A lone phenylalanine, set in a short loop between a proline and a glutamate, marks this site on a TfoX/Sxy family protein from a Candidatus Methanofastidiosa archaeon. On one side lies a helix rich in acidic residues, and on the other a helix of more mixed chemistry.

The target sequence, possibly a single domain, was: MSWNKSPPELIELFADLNEPFECERKKMFGYPVCYVNGNMFTGLYEDKIIIRLSNEEKEEALSKKELFGPFESMGKTMKQYVTIIDPLTKERSFIASWLNKSFEYTKSLPPKEKKKG

We started from this antibody Fv: VH: DVQLQESGPSLVKPSQTLSLTCSVTGDSITSGYWSWIRKFPGNRLEYMGYVGSRGREYYNPSLKSRISITRDTSKNQYYLDLNSVTTEDTATYYCANNGLKYWGQGTLVTVSA VL: DIVLTQSPATLSVTPGNSVSLSCRASQSVDQLLHWYQQKSHESPRLLIKAFGRRVSGIPSRFSGSGSGTDFTLSINSVETEDFGMYFCQQDAVRPYTFGGGTKLEIK

Structure prediction before any mutation:
Amino acid sequence: MSWNKSPPELIELFADLNEPFECERKKMFGYPVCYVNGNMFTGLYEDKIIIRLSNEEKEEALSKKELFGPFESMGKTMKQYVTIIDPLTKERSFIASWLNKSFEYTKSLPPKEKKKG
Amino acid sequence: DVQLQESGPSLVKPSQTLSLTCSVTGDSITSGYWSWIRKFPGNRLEYMGYVGSRGREYYNPSLKSRISITRDTSKNQYYLDLNSVTTEDTATYYCANNGLKYWGQGTLVTVSA
Amino acid sequence: DIVLTQSPATLSVTPGNSVSLSCRASQSVDQLLHWYQQKSHESPRLLIKAFGRRVSGIPSRFSGSGSGTDFTLSINSVETEDFGMYFCQQDAVRPYTFGGGTKLEIK
Repeated sequence: MSWNKSPPELIELFADLNEPFECERKKMFGYPVCYVNGNMFTGLYEDKIIIRLSNEEKEEALSKKELFGPFESMGKTMKQYVTIIDPLTKERSFIASWLNKSFEYTKSLPPKEKKKG
Repeated sequence: DVQLQESGPSLVKPSQTLSLTCSVTGDSITSGYWSWIRKFPGNRLEYMGYVGSRGREYYNPSLKSRISITRDTSKNQYYLDLNSVTTEDTATYYCANNGLKYWGQGTLVTVSA
Repeated sequence: DIVLTQSPATLSVTPGNSVSLSCRASQSVDQLLHWYQQKSHESPRLLIKAFGRRVSGIPSRFSGSGSGTDFTLSINSVETEDFGMYFCQQDAVRPYTFGGGTKLEIK
């Protein structure tokens, strides 16, 4: 399977902003992804950042259509996730704040056996 | 272990260019960004700038066009050039990695006639 | 530029007592504020990352709190190795800036 590569500057930003979180850093289909307790909380997909959110937080995020969109991959909507649109145009604190929400939510989920990256 | 070490002259004359090298071991400078920070007498710290992957750069506006941060990935080194120095550039210069977790030991550079 | 104002400039404390060091930002940095310790003739040591996250290996007597403009580094039961300079730093908005520091010294 061949997918569009993330911009190098997005890969750098993603790694930088995830530095505060104690998580496992892996690759999925060539994209960097981060796990906590065996559950993925964030990753890159093409030119977007994906984040796992509670239903309440997901509804809040998706109400802001200029900032967030659904995560769709291979013709399917991944219900647990949203995308941060155009992340290189956003302030660092905006992205970091939502990564923190995602991390805390995902950390609260039942632990899961680690997946190979 | 990531280790960073600064090297270069300890004395530079006014109007000259201050040139420093940071040698990195235990990680590759081809990813992430790599910073220079200085500490003035009196304990004031200033973030000077960085060089990132693919050579992208950011400089503190206070240094304007006087500063250049470059890299040589084949040597796993990155560099600070500060032009037209004055005595007010006397400071301890540090290199540091992304997130400023790993720092070099620092090198004191004195600018004096 | 975002100015980080640390107070007090000097804090004298007897080992075993607890202290709080203040860092106030001139505008919101959300939770993107970091704390460093620097002892004489040493490089800065990162203690607390953004979101109040203590770096692995840093003693649990260190904790960071705050959001927006007002931040606190707390040290419960100060030990003799804790004396030195403490700096806050923000990386929310370029240029990234440091506070002026607080010197923690023995009373």

Every structure and binding outcome here was computed, and none was measured. Antibody residues are labelled VH or VL and numbered sequentially along each chain; unlabelled residues are the target's. Each variant was compared with its parent, the best design up to that point.

## Variant 1

We began with VH S53Y + VL F51M. The serine, in CDR-H2, hydrogen-bonded to E12, while the phenylalanine, in CDR-L2, rested against F21, A96, S97 and N100. The calculation strongly disfavored the pair. No reliable pose emerged, so either the lost hydroxyl geometry or the lost ring could have been responsible.

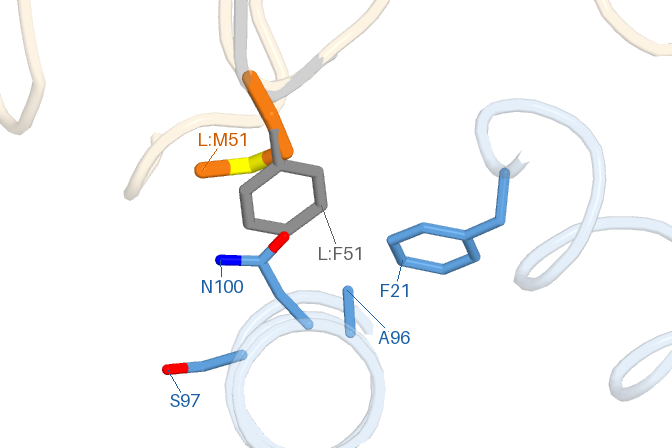
VL F51M overlaid on the parent's pose near F21, A96, S97 and N100, with the old side chain gray, the new one orange and target residues blue. Each close-up shows one of several predicted models, with close polar atoms joined by dashes; the text follows the consensus of the predictions, so the two can differ.

## Variant 2

Next came VH S53N + VH R54D + VL L32Q + VL A92V. The original residues touched, respectively, E12, P8, the R92/S93/A96 patch and, faintly, R92. This variant was expected to be a much weaker binder, and could not be placed with confidence. Perhaps glutamine was too polar for the leucine's patch.

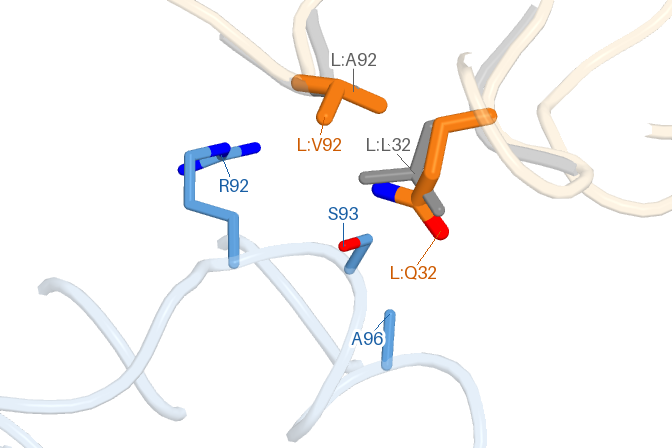
VL L32Q + VL A92V overlaid on the parent's pose beside R92, S93 and A96.

## Variant 3

VL D30S + VL L32Y + VL F51M + VL D91A altered both packing residues we just met, along with aspartates that bonded to S93 and R92. The set was predicted to destabilize the complex severely. With no trustworthy pose, we could only suspect that too much of the VL surface had changed.

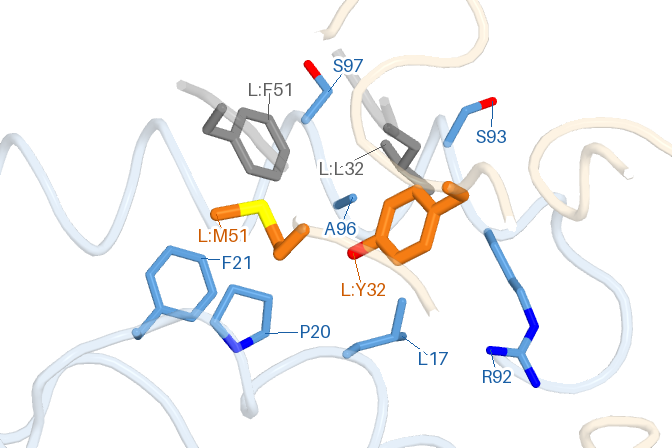
VL L32Y + VL F51M with nearby P20, F21, R92, S93 and A96.

## Variant 4

In VH Y33R + VH R54G, the CDR-H1 tyrosine had lain against D16 and the arginine against P8. The pair was expected to enhance affinity, and it became the parent. VH R33 formed salt bridges with E12 and D16, while the glycine made no lasting contact. Charge pairing plausibly outweighed the approach to positive R92 and the loss of the VH S53 hydrogen bonds and a VL K49 bridge to E19.

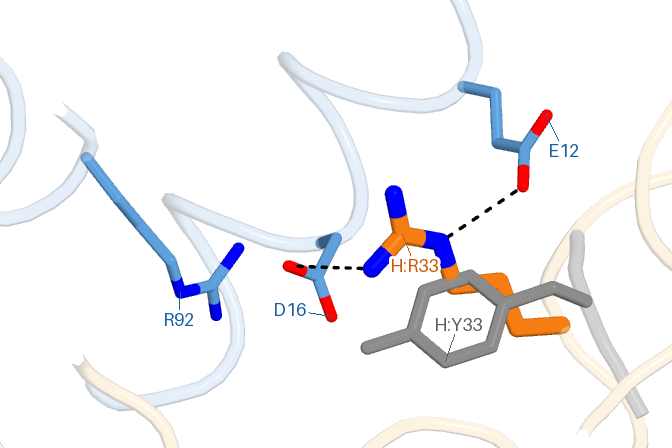
VH Y33R with E12, D16 and R92.

## Variant 5

VH S53N + VH R56Y + VL F51L + VL A92K replaced residues touching E12, E9, the F21 patch and the edge of R92. The calculation disfavored this heavily and gave no dependable pose. Leucine may have been a poor substitute for a flat ring, though any of the mutations could have contributed.

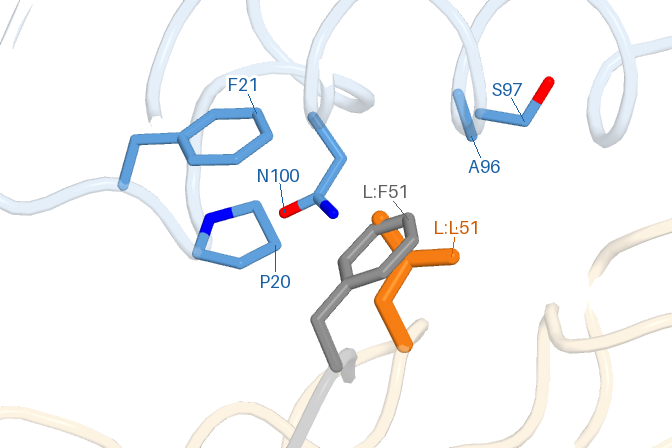
VL F51L among P20, F21, A96, S97 and N100.

## Variant 6

We then tried VH N98R + VL V93K. The CDR-H3 asparagine contacted D16, and the valine had no stable contact. The result was expected to be a weaker binder. The arginine lay against A15 and D16 without a salt bridge, and the lysine only grazed E91. VL D91 also came near D16, so repulsion may have been added without any compensating charge pair.

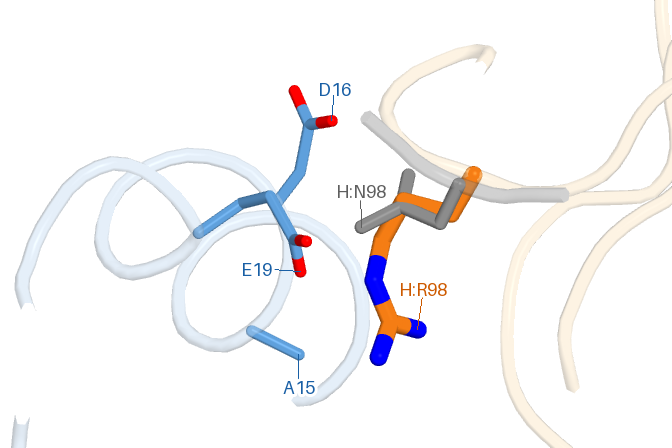
VH N98R with A15, D16 and E19.

## Variant 7

VH R56Y + VL V93K changed the arginine lying on E9 and the same uninvolved valine. This was expected to reduce affinity sharply. Tyrosine kept the E9 contact and lysine brushed E91, but VH R33 lost its bridge to E12, and VL D91 again neared D16. That recurring pairing of like charges cast some suspicion on the shared lysine.

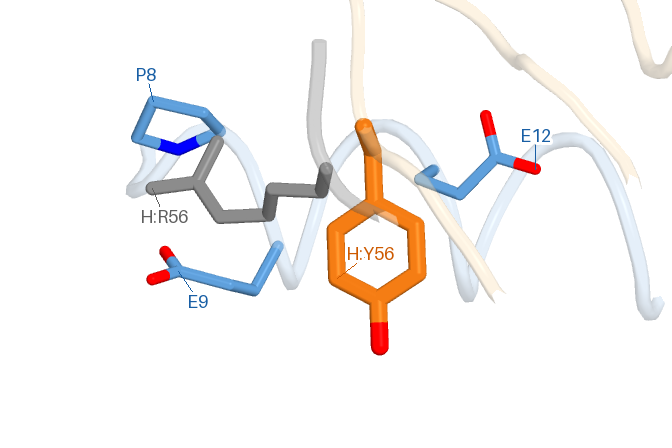
VH R56Y with P8, E9 and E12.

## Variant 8

VH N98R + VL Y96F revisited the asparagine on D16 and changed a CDR-L3 tyrosine that scarcely reached R92. Predicted affinity was essentially unchanged, so the parent stayed. The arginine now bridged E12 and D16, and the phenylalanine leaned on R92. These gains were perhaps offset as VH R33 stopped packing against D16 and VL R94 approached R92.

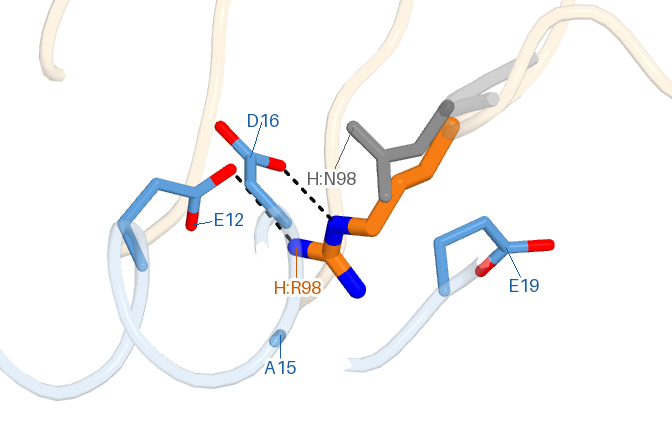
VH N98R with E12, A15, D16 and E19.

## Variant 9

VH Y50W + VH G99E + VL F51Q + VL S56L altered the ring on the F21 patch and residues lightly touching E12, E19 and E22. It was predicted to destabilize the complex greatly, and no convincing pose was found. Losing the ring and placing glutamate near E19 were both plausible costs.

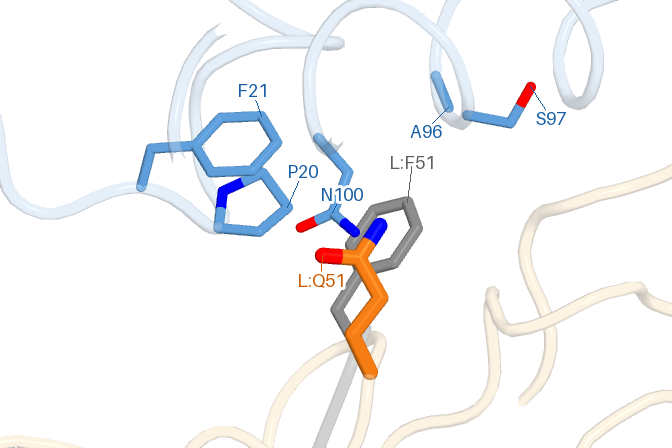
VL F51Q overlaid on the parent's pose near P20, F21, A96, S97 and N100.

## Variant 10

Now we took VH I29V + VH N98R + VL D30G + VL Y96F. The isoleucine had no stable contact; the others touched D16, S93 and, marginally, R92. The calculation favored this combination, making it the parent. VH R98 bridged E12 and D16 and bonded to the E12 backbone, VL F96 met R92, and VH S53 regained a backbone hydrogen bond. The valine and glycine, all that separated this from variant 8, made almost no contact, so they presumably helped indirectly.

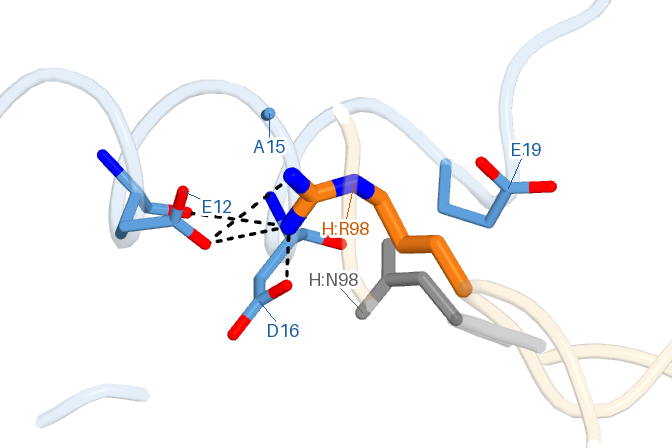
VH N98R alongside E12, A15, D16 and E19.

## Variant 11

VH R56L + VL F51K replaced an arginine that now bridged E9, and the ring beside F21. A far weaker binder was expected, with no credible pose. The likely costs were the missing salt bridge and a charge placed on a largely nonpolar patch.

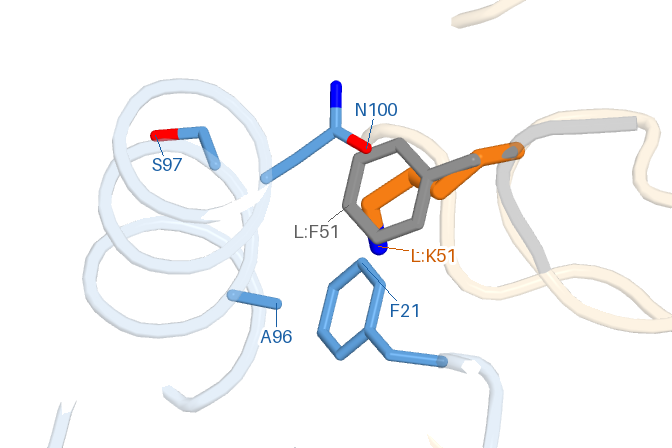
VL F51K overlaid on the parent's pose near F21, A96, S97 and N100.

## Variant 12

VH R33Y + VH R98T + VL L32V + VL F51L exchanged both arginines bridging D16 and shrank the residues lying on either side of A96. The calculation strongly disfavored it and left the pose uncertain. Charge pairing and packing had probably suffered together.

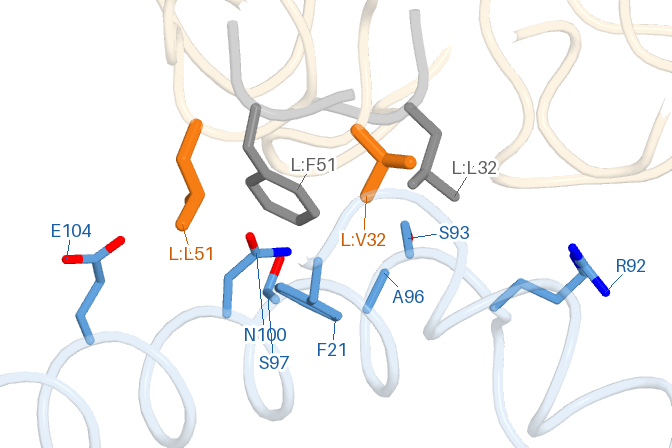
VL F51L + VL L32V with F21, R92, S93, A96, S97 and N100.

## Variant 13

VL F51S + VL R53G trimmed the ring and a nearby arginine, which touched P20, F21 and F103, hydrogen-bonded to N100 and bridged E104. This was expected to reduce affinity drastically. No firm pose remained, presumably because such small residues left the F21 region uncovered.

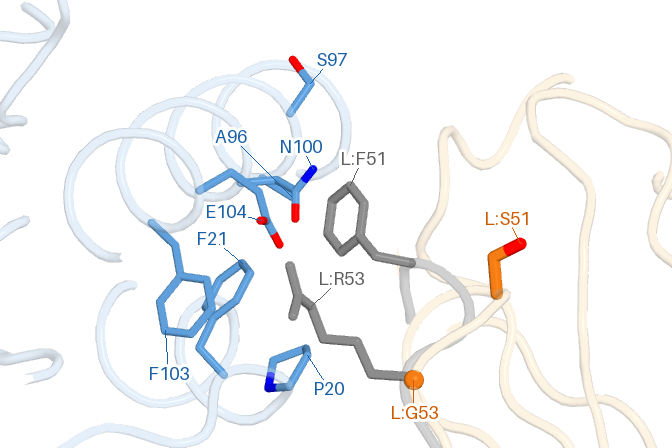
VL R53G + VL F51S overlaid on the parent's pose near F21, N100, F103 and E104.

## Variant 14

VH G55D + VH R56Y changed a glycine with no lasting contact and the arginine that touched P8 and bridged E9. The pair was predicted to stabilize the complex and was carried forward. The aspartate stayed off the target, while the tyrosine settled on E12. VH Y50 gained a hydrogen bond to E12 and VH R33 a bridge to E19, although VH R98 lost its E12 bridge. Since the same tyrosine appeared in variants 5 and 7, its value seemed to depend on its surroundings.

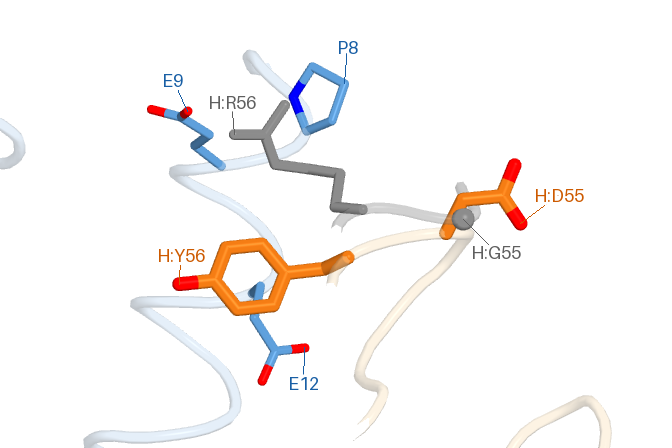
VH R56Y + VH G55D with P8, E9 and E12.

## Variant 15

VH S53L + VL L32D replaced the serine bonded to E12 and the leucine on R92, S93 and A96. The calculation disfavored this by a wide margin. The new leucine reached I11 but kept only the backbone hydrogen bond to E12. The aspartate bridged R92, yet VL F96 lost its packing there. One salt bridge apparently could not repay the lost packing and side-chain hydrogen bond.

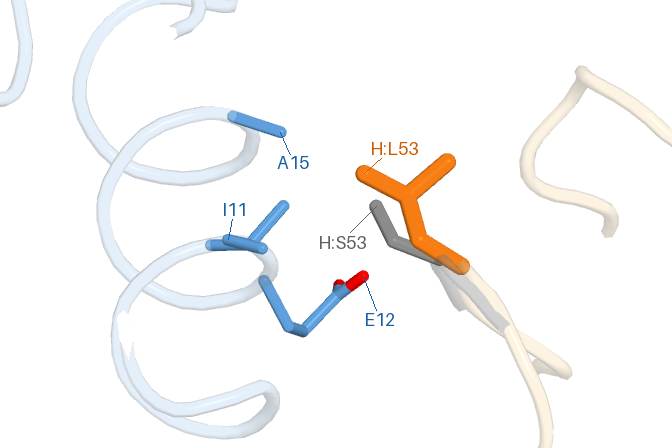
VH S53L with I11, E12 and A15.

## What the predictions favored

The best design was variant 14, with a confidently modelled interface and much stronger predicted binding than the start: VH: DVQLQESGPSLVKPSQTLSLTCSVTGDSVTSGRWSWIRKFPGNRLEYMGYVGSGDYEYYNPSLKSRISITRDTSKNQYYLDLNSVTTEDTATYYCANRGLKYWGQGTLVTVSA VL: DIVLTQSPATLSVTPGNSVSLSCRASQSVGQLLHWYQQKSHESPRLLIKAFGRRVSGIPSRFSGSGSGTDFTLSINSVETEDFGMYFCQQDAVRPFTFGGGTKLEIK

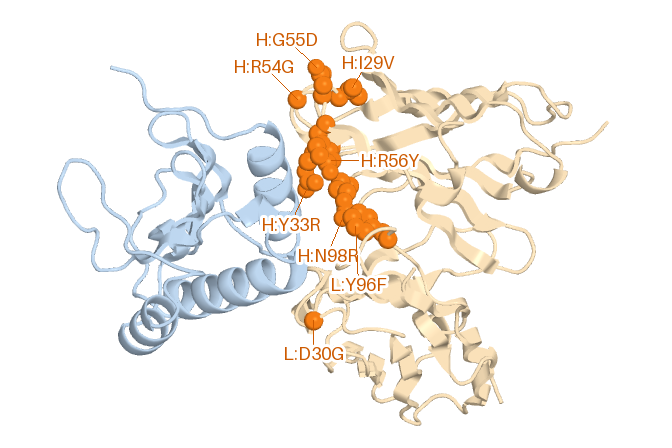
The final complex, with the target pale blue, the antibody pale orange and side chains that differ from the start shown as orange spheres.

Along the acidic helix, the predictions favored arginines at VH 33 and VH 98, together pairing with E12, D16 and E19. Around E12 they favored hydrogen-bonding hydroxyls at VH S53 and VH Y50, with VH Y56 packed alongside.

On the F21 side, they favored an aromatic ring at VL F51 and the long, positive VL R53 reaching N100 and E104. Near R92, they favored nonpolar packing from VL L32 and VL F96.

The changes to avoid, by these calculations, were replacements of VL F51, VL L32 or VH S53, and lysine at VL 93. Every variant containing one was disfavored, although none of these mutations was tested alone.